Side-chain changes in a minibinder against a bacterial hemerythrin domain-containing protein

The binder covers a mostly helical surface of a bacterial hemerythrin domain-containing protein, made up of the target's amino terminus and a stretch from the middle of its chain. Nonpolar side chains lie there beside charged and polar ones, and the 84-residue binder meets them with its first and third helices. All structures and effects on binding described here are computed rather than measured.

Target sequence: MINALVACLGCEHRKLNGLVTRLALVATRNVDSRDVAAANRDAFEIWEEIRHTLRSHLQIEDELVYSWGERHHAFSGSLLAALNDEREKMRKVLGELPGLSSGADQESQILLEHRATLLALTAILDSHVERYDGEVLPAIRRALFHR

Starting binder sequence: MKKLIEIIIEFAEEFIDKLKKIVKDGEIAEKIDRAKKRLKKLKKAAKKNENENDEDKEEKIFKALIALIKDLYKLDDEIEEEQQ

The predicted pose of the binder on its target:
Amino acid sequence: MINALVACLGCEHRKLNGLVTRLALVATRNVDSRDVAAANRDAFEIWEEIRHTLRSHLQIEDELVYSWGERHHAFSGSLLAALNDEREKMRKVLGELPGLSSGADQESQILLEHRATLLALTAILDSHVERYDGEVLPAIRRALFHR
Amino acid sequence: MKKLIEIIIEFAEEFIDKLKKIVKDGEIAEKIDRAKKRLKKLKKAAKKNENENDEDKEEKIFKALIALIKDLYKLDDEIEEEQQ
């Protein structure tokens, strides 16, 4: 039944792709923006939804899916290293961004203070989705087929 | 989150059924039965919370389900060790 869990994570990846695309547009358009306050509000709202979605998403991937793959020897050493590197990069970026307790001040300043970090997050999440679809899913499917 | 919790519960139910087919008695079978009781309580709690939308309670259920499945992975490992 890991197939249903894996499919549900795929749905979350489609949601994250949409959010990432929107965030990248807001963060890059804002170079010439005359309405900085609105752009910061948009970016913060998109980031809040990414953060909320990502917390449970990463926990399921790490604790349930990647753990399953390790226990069944489904992942190559190079894939495990890549997954670990990806998670370390994501943790670093998430630690640099304002959290739930940051309040309204962070909403008004997120692009002014964190534009580069937000763009790095979009790149990391894009790479994450590509690796999941291209390497993680096929490895899990092979392991399920061959037992 | 509610859809995700439903899928995790279904995964846990199927995993417990798999383990019960392999081990019928003994200490490991008792651990499997306790895991089934834990899942039943969590499933009931999740169903009760469907209309309440209590986000704190929902997160506690989610974390407890993940802990349960990790324990099921450990039981699966114990079973494999005994069969070697």

Each variant is built on, and compared with, the best design so far, called the incumbent. Changes always refer to binder residues.

The first variant, E14->I, replaces a helix 1 glutamate that rests against target M1. The change is predicted to loosen binding sharply, and no reliable complex emerges. A polar side chain may suit the exposed end of the target chain better than a branched hydrocarbon.

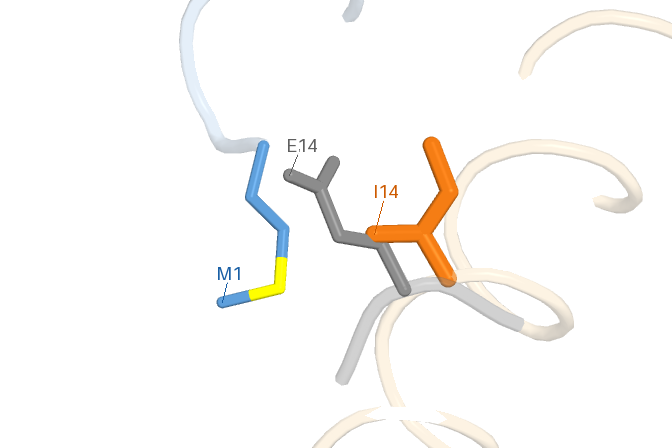
E14->I beside target M1, with the old side chain in gray, the new one in orange and target residues in blue. These views use one predicted model apiece and draw its polar contacts as dashes; a bond that most other predictions lack is treated as absent in the text.

I66->N alters a helix 3 isoleucine that packs against target E63 and L64. It renders the binder far less potent in the prediction, with no dependable binding position. An amide is probably a poor cover for the nonpolar L64.

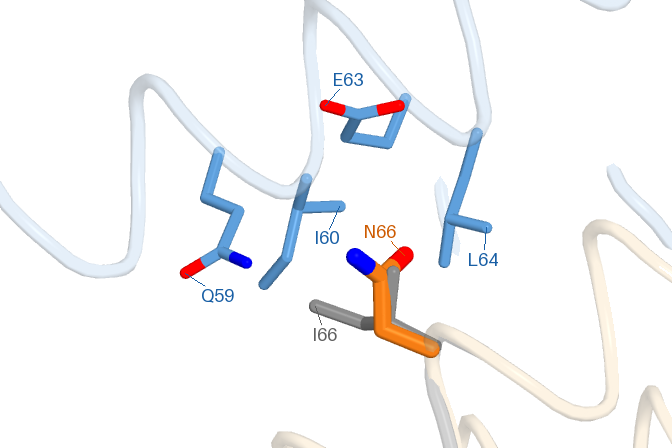
I66->N, laid onto the earlier design's pose, with target Q59, I60, E63 and L64.

K18->Y changes a helix 1 lysine that has no steady contact with the target. The calculations indicate that this disfavors complex formation. The tyrosine packs against target M1 and hydrogen-bonds to target R147, so the contacts do not explain the decline.

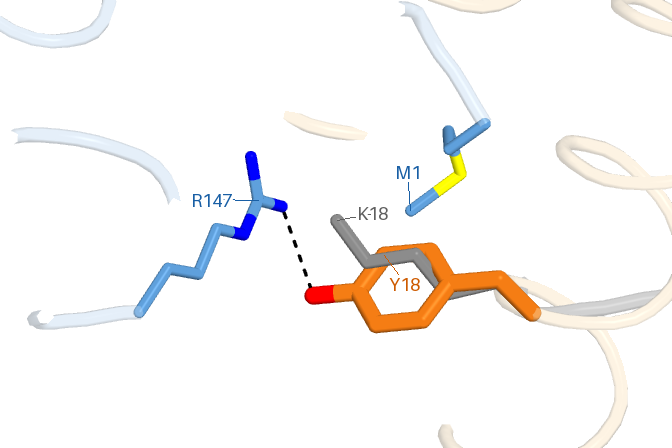
K18->Y with target M1 and R147.

E10->Q + E14->K + Y73->E alters E10, which has no lasting contact, E14 beside target M1, and Y73 in helix 3. That tyrosine lies against target L64, W68 and R71, hydrogen-bonds to the L64 backbone, and accepts a hydrogen bond from R71 through its own backbone. Predicted binding is far down, and the complex is uncertain. Losing the ring is a plausible cause, but the three effects cannot be separated.

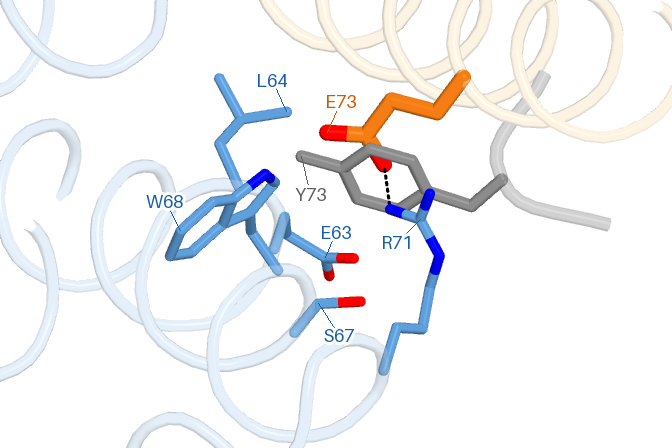
Y73->E with target E63, L64, S67, W68 and R71.

M1->T + F62->T + Y73->L changes the binder's first residue, which grazes target S56, along with Y73 and a helix 3 phenylalanine that covers target S56 and I60. Engineered into the incumbent, the set greatly loosens predicted binding and leaves no trustworthy placement. Removing two aromatic rings probably costs much packing, though neither is tested alone here.

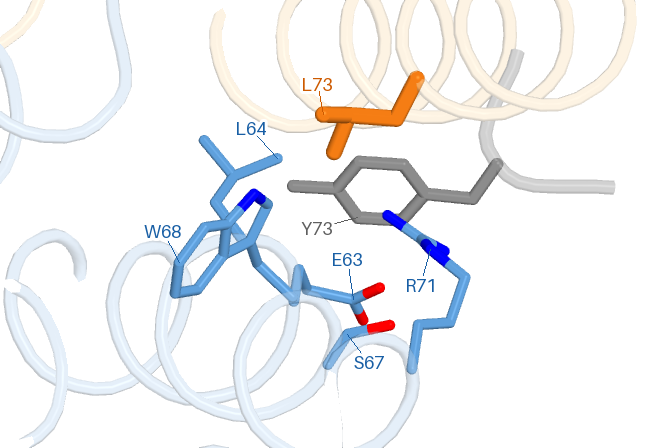
Y73->L with target E63, L64, S67, W68 and R71.

F62->Y adds a hydroxyl to the ring that lies over target S56 and I60. The binder is predicted to become much less potent, and its position is unresolved. The site may have no room or partner for a hydroxyl, a group that the earlier threonine also carries.

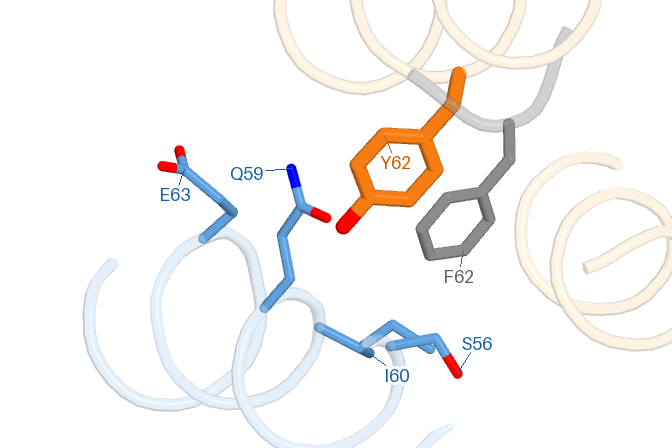
F62->Y with target S56, Q59, I60 and E63.

I66->T returns to the isoleucine on target E63 and L64. The calculations strongly disfavor this complex and give no reliable structure. Threonine keeps the branching of isoleucine but, like asparagine, is smaller and more polar, which suggests that the position needs nonpolar bulk.

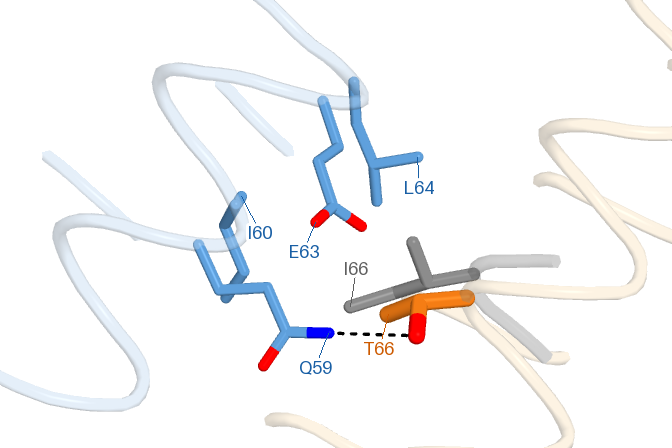
I66->T with target Q59, I60, E63 and L64.

F11->L + E14->Y + Y73->W alters the helix 1 phenylalanine on target M1 and I2, together with E14 on target M1 and Y73 on target L64, W68 and R71. Modelled binding falls steeply, with no clear docking arrangement. Tryptophan is aromatic but cannot reproduce the tyrosine hydroxyl, although either helix 1 change could also be responsible.

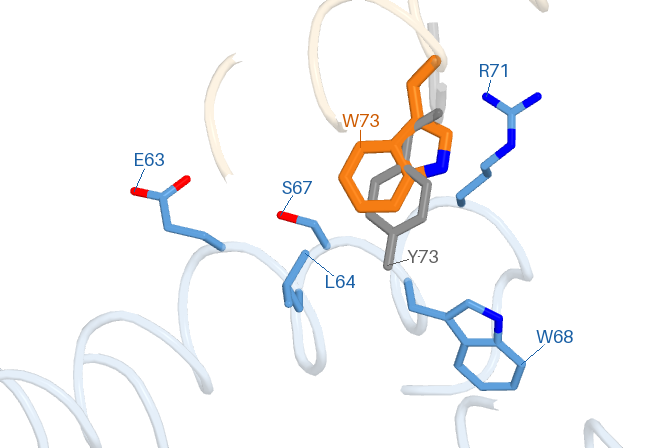
Y73->W with target E63, L64, S67, W68 and R71.

Y73->R changes only the tyrosine that spans target L64, W68 and R71. It is predicted to loosen binding severely, and the binder has no settled position. Arginine would bring a positive charge near R71. More broadly, all four replacements lack the phenol group, which probably supplies packing and a hydrogen bond at once.

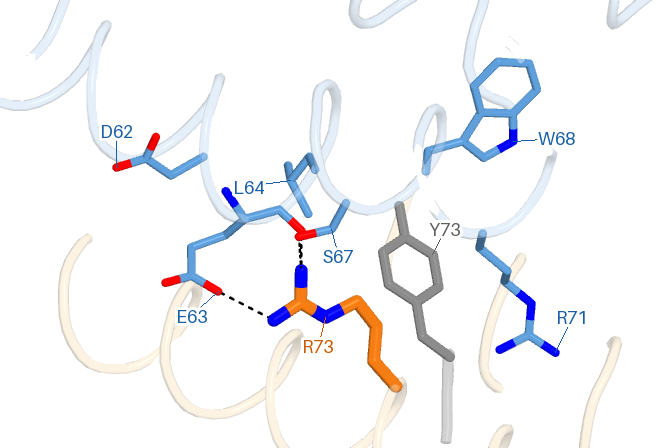
Y73->R with target D62, E63, L64, S67, W68 and R71.

D76->E lengthens a helix 3 aspartate that forms a salt bridge with target R71. The change lowers the binder's predicted potency. The glutamate makes no steady contact, so the extra methylene seems to carry the charge out of position.

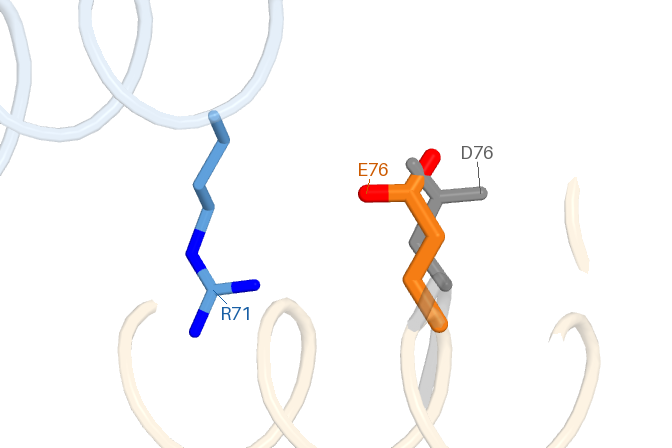
D76->E with target R71.

K63->Q replaces a helix 3 lysine with no persistent target contact. The calculations indicate that this favors complex formation, and the variant becomes the incumbent. The glutamine hydrogen-bonds to target Q59, probably helped by an amide's ability to both donate and accept such bonds.

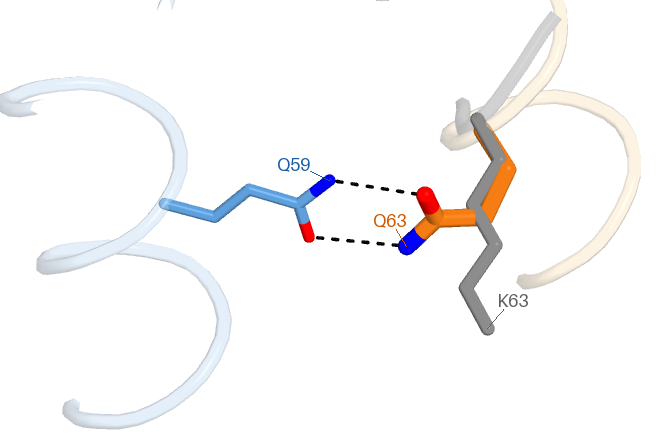
K63->Q with target Q59.

E14->A + E59->K + I69->L alters E14 on target M1 and two helix 3 residues: E59, which brushes target R55, and I69, which packs against target L64. Predicted binding is down by a wide margin, with no credible complex. Lysine could repel R55, but E14 also loses most of its side chain and position 69 changes shape, so the cause is open.

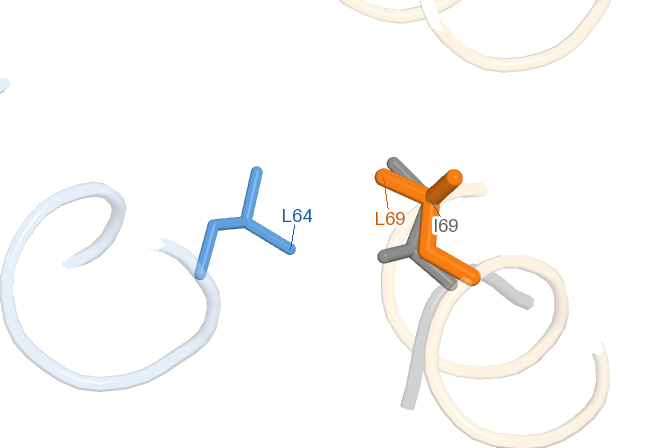
I69->L with target L64.

K70->E reverses the charge of a helix 3 lysine that packs against target E63 and forms a salt bridge with it. In the incumbent, this greatly loosens modelled binding and leaves the placement uncertain. The likely reason is that an attraction becomes a repulsion between two carboxylates.

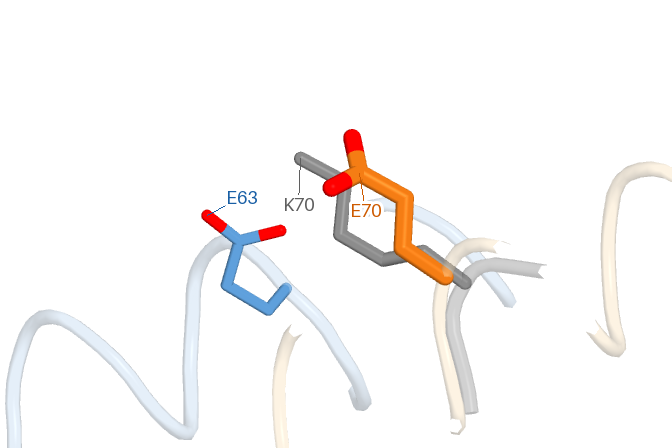
K70->E with target E63.

L4->Q changes a helix 1 leucine that, in the incumbent, packs against target I60. It renders the binder more potent by prediction and is carried forward with Q63. The glutamine keeps the I60 contact, packs against target E12, and hydrogen-bonds to both E12 and target S56. Binder I8 also gains contact with target L64, and binder F11 with target L5. The amide appears to satisfy polar groups at the rim of the nonpolar patch, which leucine cannot do.

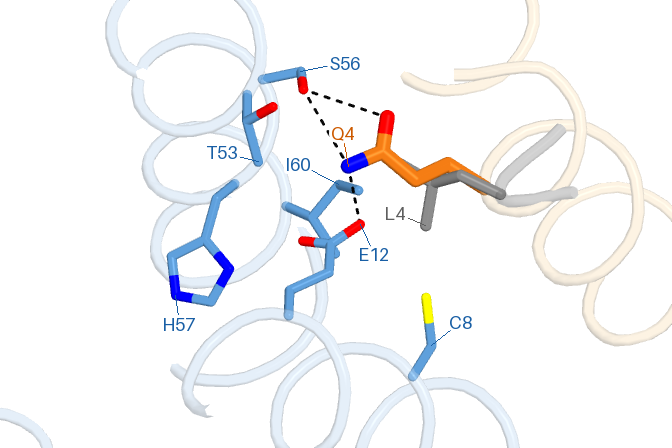
L4->Q with target C8, E12, T53, S56, H57 and I60.

F11->H + K74->D + E82->A alters F11, now on target M1, I2 and L5, and two helix 3 residues without steady contacts. The calculations find the set roughly neutral toward complex formation, and the incumbent stays. H11 still packs against I2 and L5 and hydrogen-bonds to the target M1 backbone. D74 forms a salt bridge with target R71, binder Y73 picks up packing on target L64, and A82 remains uninvolved. These gains may be offset by reduced nonpolar packing at position 11.

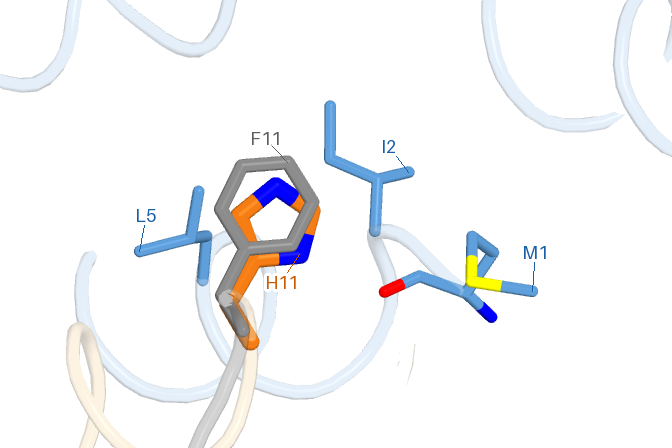
F11->H with target M1, I2 and L5.

I7->A + K18->Y + I69->V alters the helix 1 isoleucine on target A4, L5 and C8, the lysine that now lies near the like-charged target R147, and the isoleucine on target L64. Predicted binding is up, and all three changes are kept. A7 and V69 retain their partners, and Y18 packs against target M1. Binder Q4 now reaches target C8, binder E10 touches target A4, and binder E14 hydrogen-bonds to the target M1 backbone. Smaller side chains may let the helices settle closer, and losing the lysine may relieve repulsion. No single change can take the credit, particularly as K18->Y alone lowers predicted binding in the starting design.

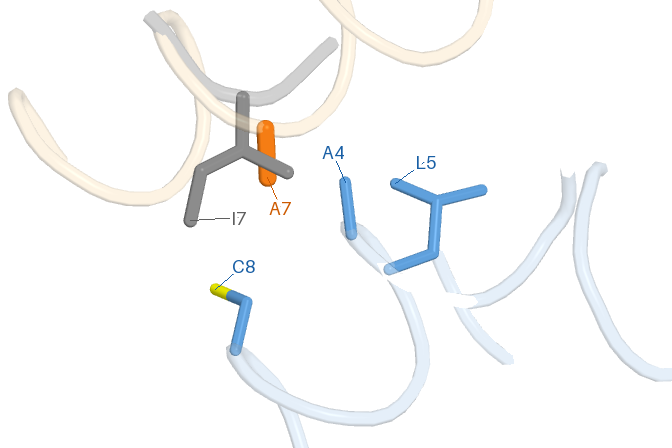
I7->A with target A4, L5 and C8.

This variant is the best design overall. It carries L4->Q + I7->A + K18->Y + K63->Q + I69->V, and is predicted to bind far better than the starting design, with a confidently modelled interface.

Final binder sequence: MKKQIEAIIEFAEEFIDYLKKIVKDGEIAEKIDRAKKRLKKLKKAAKKNENENDEDKEEKIFQALIALVKDLYKLDDEIEEEQQ

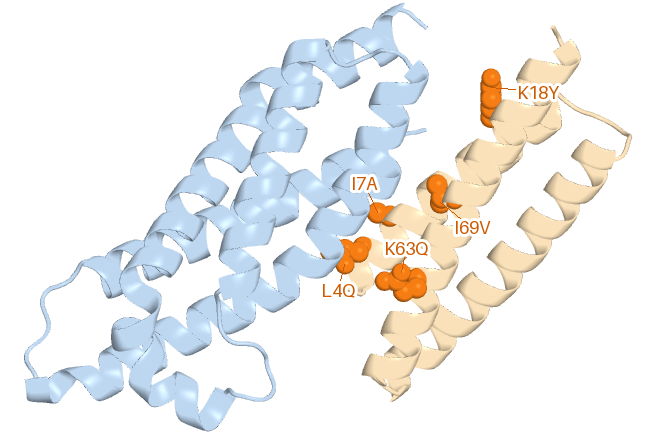
The final complex, with the target in pale blue, the binder in pale orange and the side chains that differ from the start as orange spheres.

For this target, the predictions favor a nonpolar center on target I60 and L64, covered by phenylalanine at binder position 62 and isoleucine at 66, with tyrosine at 73 reaching the L64 backbone, W68 and R71. Around it they favor glutamines at binder positions 4 and 63 for hydrogen bonds, lysine at 70 opposite target E63, and acidic residues facing target R55 and R71. At the target's amino terminus, they favor glutamate at binder position 14 and accommodate a ring at 11. Smaller nonpolar residues at 7 and 69 and tyrosine at 18 are supported only as a set.

The predictions argue against polar side chains at binder positions 62 and 66, replacing Y73 or E14, reversing the charge at 70, and lengthening D76, although that aspartate has no steady contact in the final model. They also show that an added contact does not by itself ensure better modelled binding.